The starting design is a nanobody modelled against an ester cyclase from a Chloroflexota bacterium. Its CDR2 lies on a helical patch of the target, its CDR3 reaches a charged strand, and framework residues add further contacts. All structures and effects on binding here come from computation, not experiment.

Target: MPDSLRDLIHAYALSRDPQFFAPEATIEQMPVGRVVRGRTAIGAMLRSFYLEAFSNGDERIRGIAVDDIRRIGVVESIFRARHARAALGIPLTQVEVPMIGIYEFEADQIARGRVYFDVVTLLGRFRADTATAPGEGEKGRG

Starting design: EVQLVESGGGVVQPGGSLRLSCVASRIPFDPDDVAWYRQTPGNQRDWLATIFRDQRVYYADSVKGRFTVSRDNAKNTVYLQMNSLRPEDTALYYCRDTEWDYWGQGTLVTVSS

Co-folded model of the target and the binder:
Amino acid sequence: MPDSLRDLIHAYALSRDPQFFAPEATIEQMPVGRVVRGRTAIGAMLRSFYLEAFSNGDERIRGIAVDDIRRIGVVESIFRARHARAALGIPLTQVEVPMIGIYEFEADQIARGRVYFDVVTLLGRFRADTATAPGEGEKGRG
Amino acid sequence: EVQLVESGGGVVQPGGSLRLSCVASRIPFDPDDVAWYRQTPGNQRDWLATIFRDQRVYYADSVKGRFTVSRDNAKNTVYLQMNSLRPEDTALYYCRDTEWDYWGQGTLVTVSS
């Protein structure tokens, strides 16, 4: 039995493994206007984000929607993590990054993806420390 | 409320085998998709495999051919059979049902002579 589109996108979201992409697939990182081309480069991007840039990372899937006719899957998730590269003198901040990925399938592989994410949150740029007491940021840790 | 319980971890010699179990307490809702991960100190969790209700499985390349995932839906249990174990497989092993955002507590596998 061929896998359903919902099952394929769910398995990708649980793994963030590049095996789910076609060899010449692309991902667009919409907030920064960057295109990553090819399964190998996509795999490097996924490792950099999910495994290397943060500590104690955990992603929760909020929802999956599919259009079986157009072969499009959508994943809404929240990525929770501590920012691993906190600047010297700035405390580590736990972040929750809302994300949406839109994935176009050809056969059972992702051919094209578009990823939307909250750039302000991802950069760890909460400005509360300049306008509010420093303790407010620390209480937001998880 | 859903709880996931891993069991079957222990100490084993290189080349040995272990079978881990993951039991979901959610009844009548069987776990839909269950994923196995492992974690070594100082690293993020590595995905190993995902099994669907209908027994289909996706594996990470690092474990294909050595690890097998199966499920017994009548017992609400998912299994991870680990063969040809190596010292590099030493880790805390977790199962997860992301439909409800639940993690198990982990079961420790130590591969040493």
């Amino acid at each position: 039995m061929p896998d359903s589109l919902r099952d394929l996108i769910h398995a990708y979201a649980l793994s963030r493994d590049p095996q789910f992409f076609a060899p010449e697939a692309t991902i667009e990182q919409m907030p920064v206007g960057r295109v990553v081309r090819g399964r190998t480069a996509i795999g490097a991007m996924l490792r950099s984000f999910y495994l290397e840039a943060f500590s104690n990372g955990d992603e929760r899937i909020r929802g999956i929607a599919v259009d079986d006719i157009r072969r499009i899957g959508v994943v809404e998730s929240i990525f929770r993590a501590r920012h691993a590269r906190a600047a010297l003198g700035i405390p580590l901040t736990q972040v929750e990054v809302p994300m949406i990925g839109i994935y176009e399938f050809e056969a059972d592989q992702i051919a094209r993806g578009r990823v939307y994410f909250d750039v302000v949150t991802l950069l760890g740029r909460f400005r509360a420390d300049t306008a509010t007491a420093p303790g407010e940021g620390e209480k937001g840790r998880g | 409320e859903v709880q996931l319980v891993e069991s079957g971890g222990g100490v084993v010699q290189p080349g040995g085998s272990l079978r881990l179990s993951c039991v979901a307490s959610r009844i009548p809702f069987d776990p839909d998709d269950v994923a196995w991960y492992r974690q070594t100190p100082g690293n993020q969790r590595d995905w190993l495999a995902t099994i669907f209700r209908d027994q289909r499985v996706y594996y990470a390349d690092s474990v294909k051919g050595r690890f097998t995932v199966s499920r017994d839906n009548a017992k609400n249990t998912v299994y991870l059979q680990m063969n040809s174990l190596r010292p590099e497989d030493t880790a805390l092993y977790y199962c997860r049902d992301t439909e409800w955002d639940y993690w198990g507590q982990g079961t420790l596998v130590t591969v040493s002579s």

Numbering is sequential along each chain. Mutations are always in the binder, and each round modifies the incumbent, the best design so far.

## Round 1

Problem: What does R56E/Y59H do in CDR2?

Solution: It is predicted to weaken binding greatly, leaving no reliable pose. R56 formed a salt bridge with target D7, which glutamate would probably repel. Y59 bonded to target Q19 through its backbone.

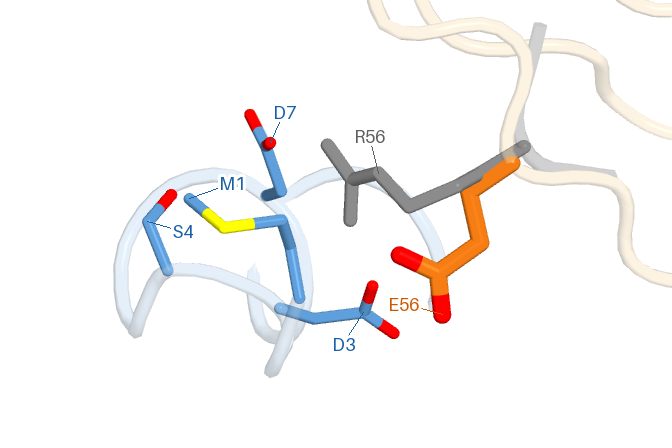
R56E near target D3 and D7, overlaid on the incumbent's pose, with the old side chain gray, the new orange and target residues blue. The close-ups each come from a single predicted structure, whose polar contacts are dashed; only those that persist from model to model count as bonds in the text.

## Round 2

Problem: How does V57I/Y58V/T98V/D101N, spanning CDR2 and CDR3, fare?

Solution: It is computed to be highly unfavorable, and placement becomes uncertain. Valine may be too small to replace Y58 against target L8, A11 and F20, while asparagine cannot keep D101's salt bridges to target R60 and R80.

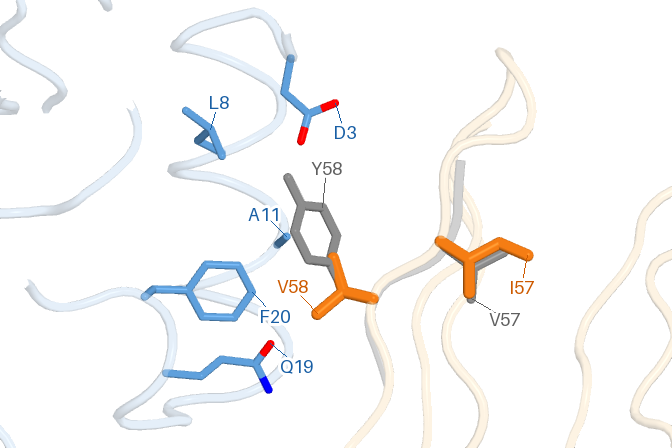
Y58V/V57I overlaid on the incumbent's pose, near target L8, A11 and F20.

## Round 3

Problem: What follows from Y58M/D101Y?

Solution: The pair is predicted to destabilize the complex severely. M58 touches target P2 and F20 but leaves L8 and A11. Y101 finds no steady partner to replace the salt bridges, and T98 loses its hydrogen bond to target H10.

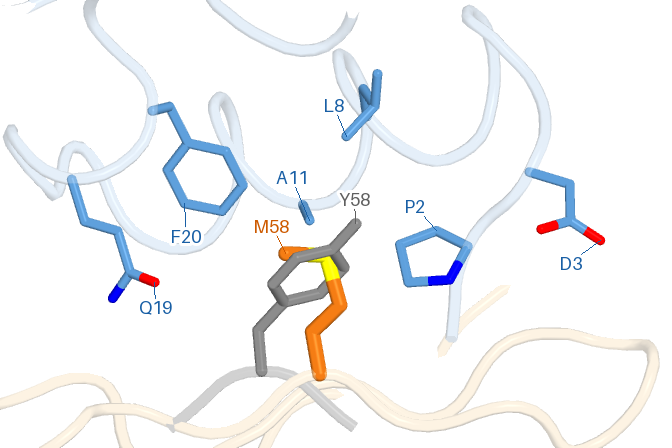
Y58M near target P2, L8, A11 and F20.

## Round 4

Problem: What is the effect of R56G/R96D?

Solution: It is predicted to diminish binding sharply, and no dependable pose emerges. Both arginines paired with target aspartates, R56 with D7 and CDR3's R96 with D58. The new D96 would likely face repulsion.

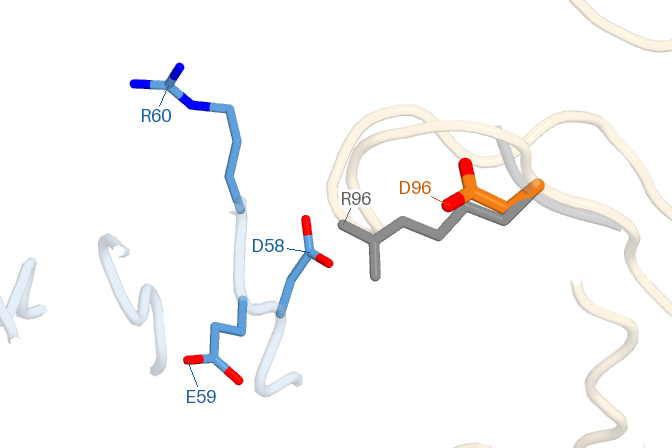
R96D overlaid on the incumbent's pose, near target D58, E59 and R60.

## Round 5

Problem: How does D33G/F52L/Y58R/R96E, touching every CDR, compare?

Solution: It is predicted to impair binding badly, with no trustworthy pose. Glycine removes the side chain that met target H10, leucine replaces a ring resting on target D7 and A11, arginine brings charge to a nonpolar patch, and glutamate reverses R96's charge. Any could contribute.

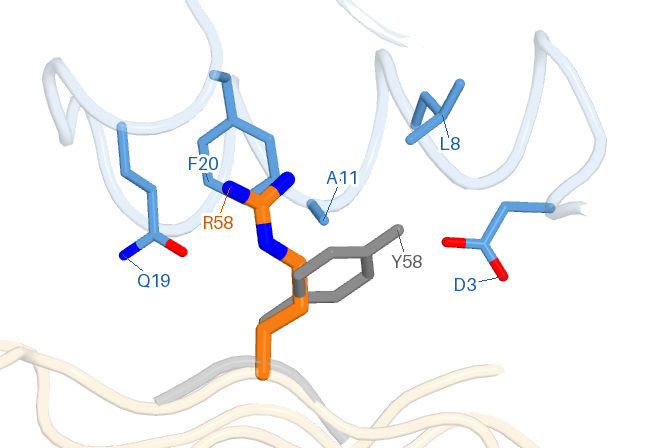
Y58R overlaid on the incumbent's pose, near target L8, A11 and F20.

## Round 6

Problem: What happens with Y58R/Y59F/R96E/D101Y?

Solution: This set is computed to be very unfavorable, and the binder cannot be placed reliably. Besides altering CDR2's packing, it removes both CDR3 charges that paired with target D58, R60 and R80, a plausible cost.

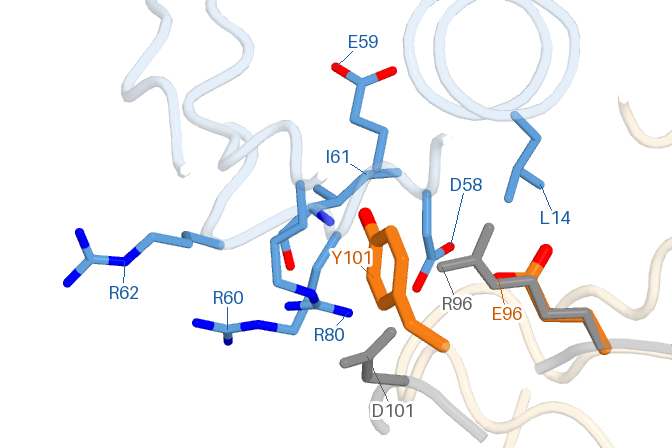
D101Y/R96E overlaid on the incumbent's pose, near target D58, R60 and R80.

## Round 7

Problem: What does D33E/E99Q do in CDR1 and CDR3?

Solution: It is predicted to weaken binding drastically, and the pose is uncertain. D33 hydrogen-bonded to target H10, and E99 had no steady partner. The contacts do not explain why such conservative mutations cost so much.

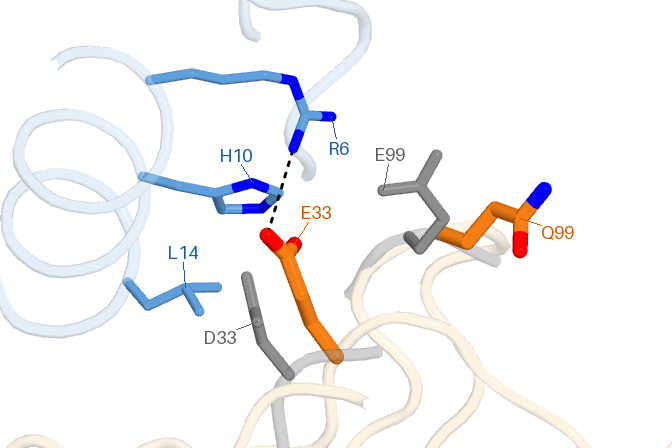
D33E/E99Q near target R6, H10 and L14.

## Round 8

Problem: How does T50I/Y58F/Y59G/E99P fare?

Solution: It is predicted to diminish binding. I50 still touches target L14, F58 keeps tyrosine's nonpolar partners, and G59 retains the backbone bond to target Q19. The cost may lie elsewhere, as F52 leaves target A11 and D101 loses its salt bridge to target R60.

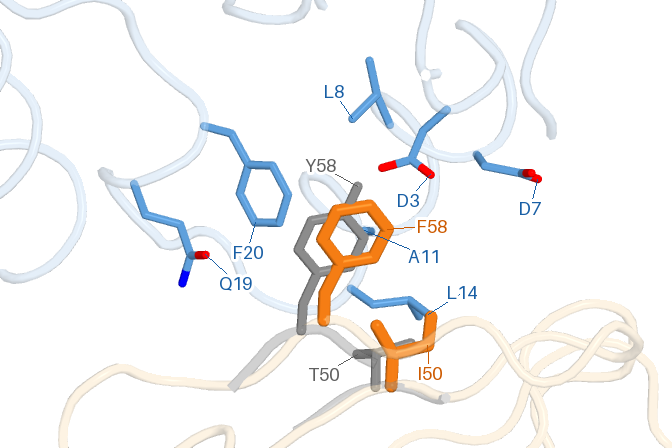
Y58F/T50I near target L8, A11, L14 and F20.

## Round 9

Problem: What follows from F52L/Y59K in CDR2?

Solution: The pair is predicted to destabilize the complex greatly, leaving no credible pose. Leucine may cover target D7 and A11 less well than a flat ring, although the lysine's effect cannot be separated.

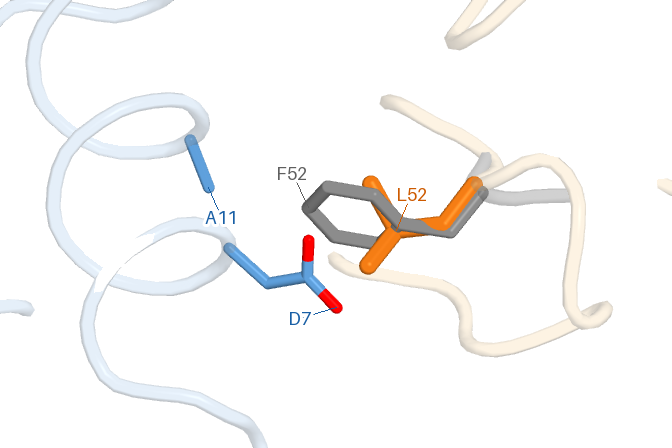
F52L overlaid on the incumbent's pose, near target D7 and A11.

## Round 10

Problem: How does F52H/R56N/Y58L/Y59P compare?

Solution: It is predicted to impair binding severely, with no settled placement. The mutations change both packing rings and remove the salt bridge to target D7. Proline may also distort the backbone that bonded to target Q19.

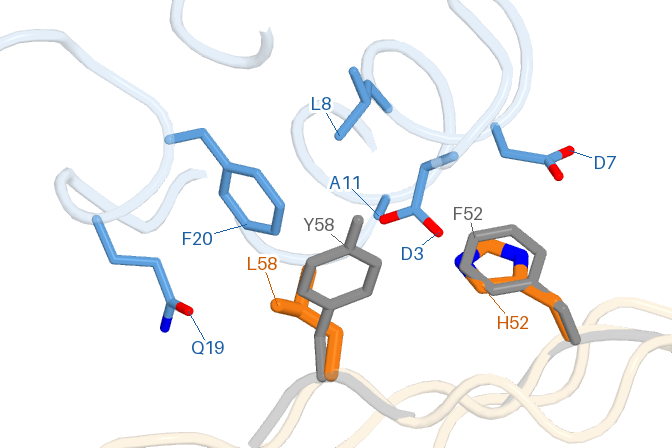
Y58L/F52H overlaid on the incumbent's pose, near target D7, A11 and F20.

## Round 11

Problem: What does T98V/D101G do in CDR3?

Solution: It is predicted to strengthen binding and becomes the incumbent. V98 trades threonine's hydrogen bond to target H10 for packing against it and keeps target L14, which binder A35 and Y37 now also pack against. G101 only grazes target R60, giving up the salt bridges but removing an acid near target D58. Better nonpolar packing and less repulsion may explain the gain, though T98V did not rescue round 2.

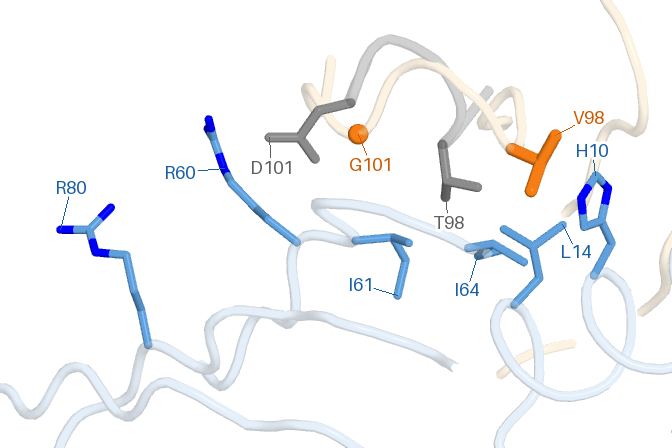
T98V/D101G near target H10, L14, R60 and R80.

## Round 12

Problem: What is the effect of Y59S/R96Y?

Solution: It is computed to be strongly unfavorable. S59 keeps the backbone bond to target Q19. Y96 rests on target L14, abandoning arginine's salt bridge to target D58 and hydrogen bond to the target's E59 backbone. Binder R45 picks up the salt bridge, apparently without making up the loss.

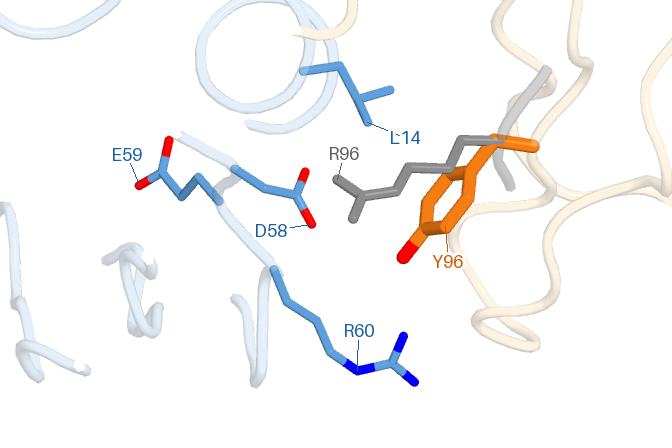
R96Y near target L14, D58 and E59.

## Round 13

Problem: How does F52L/Y58L fare?

Solution: It is predicted to weaken binding greatly, and no reliable pose remains. F52 lay on target D7 and A11, while Y58 touched target F20 and hydrogen-bonded to target D3. Leucines stay hydrophobic, so ring shape or the hydroxyl probably matters.

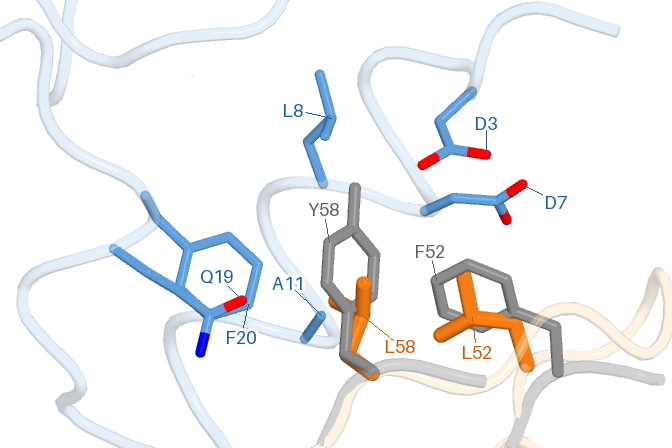
Y58L/F52L overlaid on the incumbent's pose, near target D3, A11 and F20.

## Round 14

Problem: What happens with D54S/V57I in CDR2?

Solution: The pair is predicted to stabilize the complex and is carried forward. D54 had no steady contact, whereas S54 hydrogen-bonds to target D7, plausibly because a neutral hydroxyl can approach an acid. I57, like valine, has no lasting partner. Binder W47, F52 and Y58 gain packing on target F20, H10 and L8 respectively, while A35 and Y37 lose theirs on target L14.

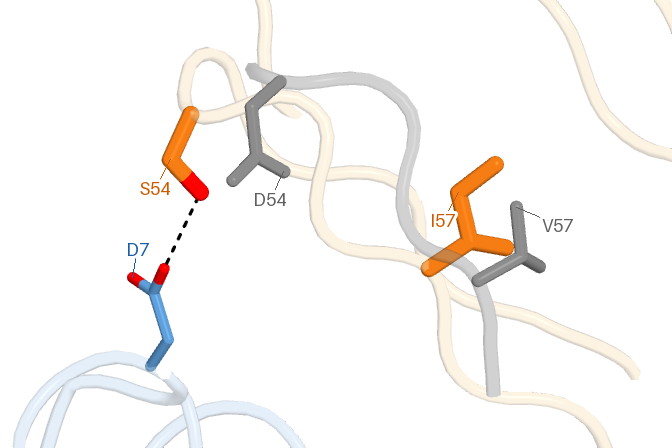
D54S/V57I near target D7.

## Round 15

Problem: What does R56T/Y58I do?

Solution: It is predicted to diminish binding heavily. T56 hydrogen-bonds to target D7 but forfeits arginine's salt bridge, now with target D3. I58 keeps the nonpolar partners, yet framework Q44 loses its backbone bonds to target F54 and G57, suggesting a poorer overall fit.

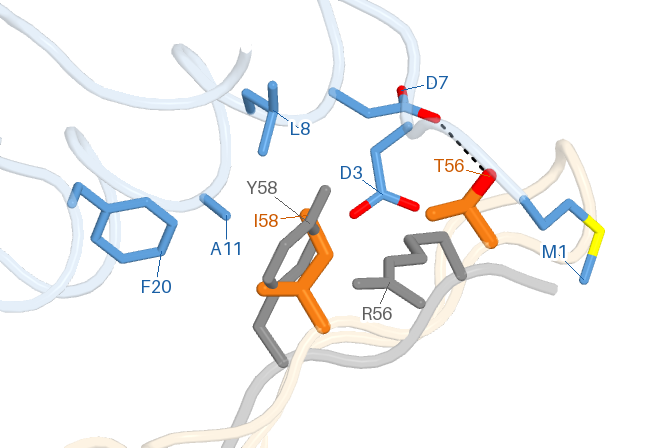
Y58I/R56T near target D3, D7, L8 and F20.

## Round 16

Problem: How does F29L/D30S/D32Y/D33Q in CDR1 compare?

Solution: It is predicted to boost binding and takes over as incumbent. None of these positions touches the target steadily before or after, and G101 loses a backbone bond to target R60, so contacts do not explain the gain. Shedding three negative charges might suit this acidic site.

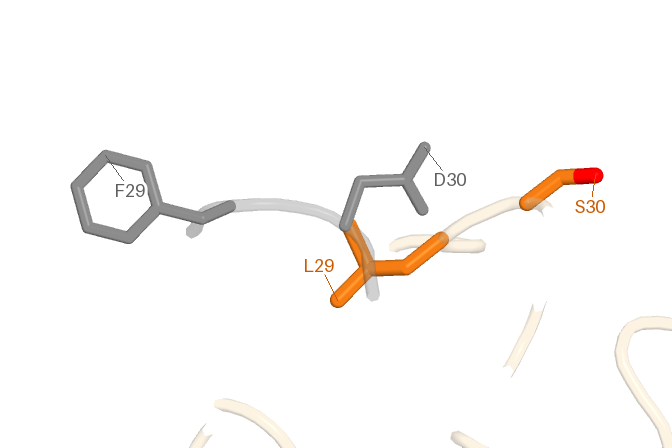
F29L/D30S, with the old binder overlaid on the new pose and no target residue close enough to draw.

## Round 17

Problem: What follows from Y58I/W100D?

Solution: The pair is predicted to impair binding substantially. I58 keeps only target F20, losing L8, A11 and the hydrogen bond to D3. In CDR3, D100 lacks W100's backbone bond to target R60. The binder shifts, and S54 lets go of target D7.

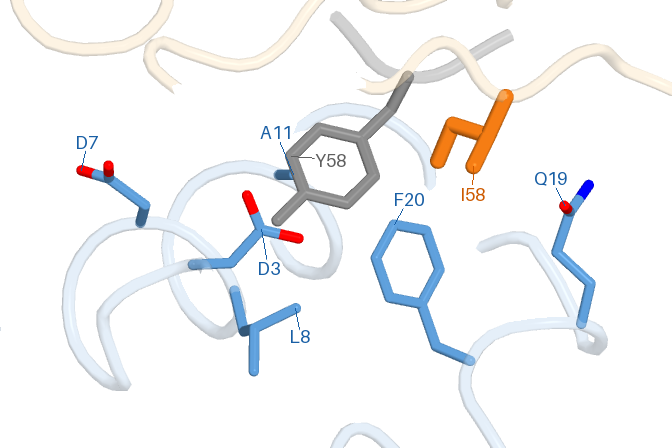
Y58I near target D3, L8, A11 and F20.

## Round 18

Problem: What is the effect of P28I/V34F/Y58V/E99D?

Solution: It is computed to be markedly unfavorable. The shorter V58 keeps target A11 and F20 but loses L8 and D3, and framework W103 loses its hydrogen bond to target D58. The other mutated positions have no steady contacts, though they could affect loop shape.

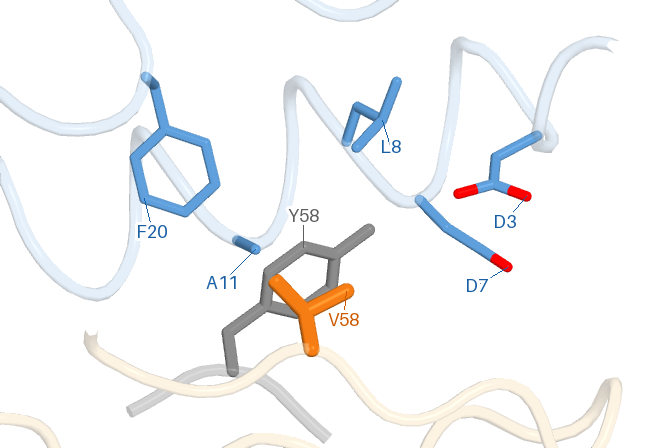
Y58V near target D3, L8, A11 and F20.

## What the target wants

The best design comes from round 16 and combines F29L/D30S/D32Y/D33Q with D54S/V57I and T98V/D101G. It is predicted to bind far more strongly than the start, with a confidently modelled interface.

Final design: EVQLVESGGGVVQPGGSLRLSCVASRIPLSPYQVAWYRQTPGNQRDWLATIFRSQRIYYADSVKGRFTVSRDNAKNTVYLQMNSLRPEDTALYYCRDVEWGYWGQGTLVTVSS

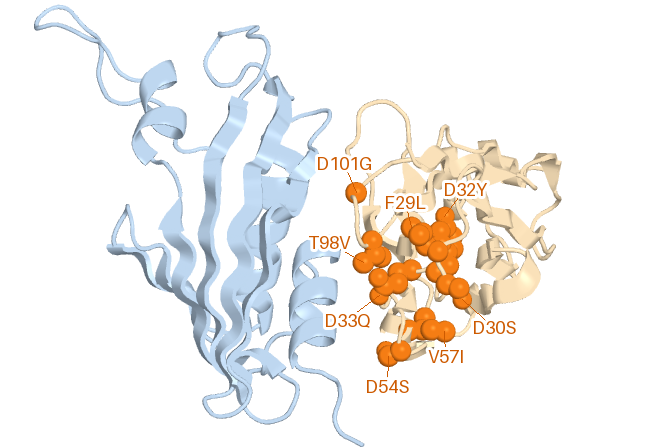
The final complex, with the target pale blue, the binder pale orange and side chains that differ from the start as orange spheres.

On the helical patch, the predictions favor aromatic rings: binder F52 over target D7, H10 and A11, and binder Y58 over target L8, A11 and F20, with a hydrogen bond to D3. A small nonpolar V98 suits target H10 and L14.

The target's acids favor positive charges or neutral donors: binder R56 for D3, S54 for D7, and R96 and W103 for D58. Framework Y37, Q44 and W47, never varied, complete the interface, along with backbone bonds from binder positions 59 and 100.

The predictions argue against replacing F52, R56, Y58 or R96, and against adding negative charge near the target's aspartates, while D101's salt bridges appear dispensable. Every mutation was tested alongside others, so these preferences remain inferences.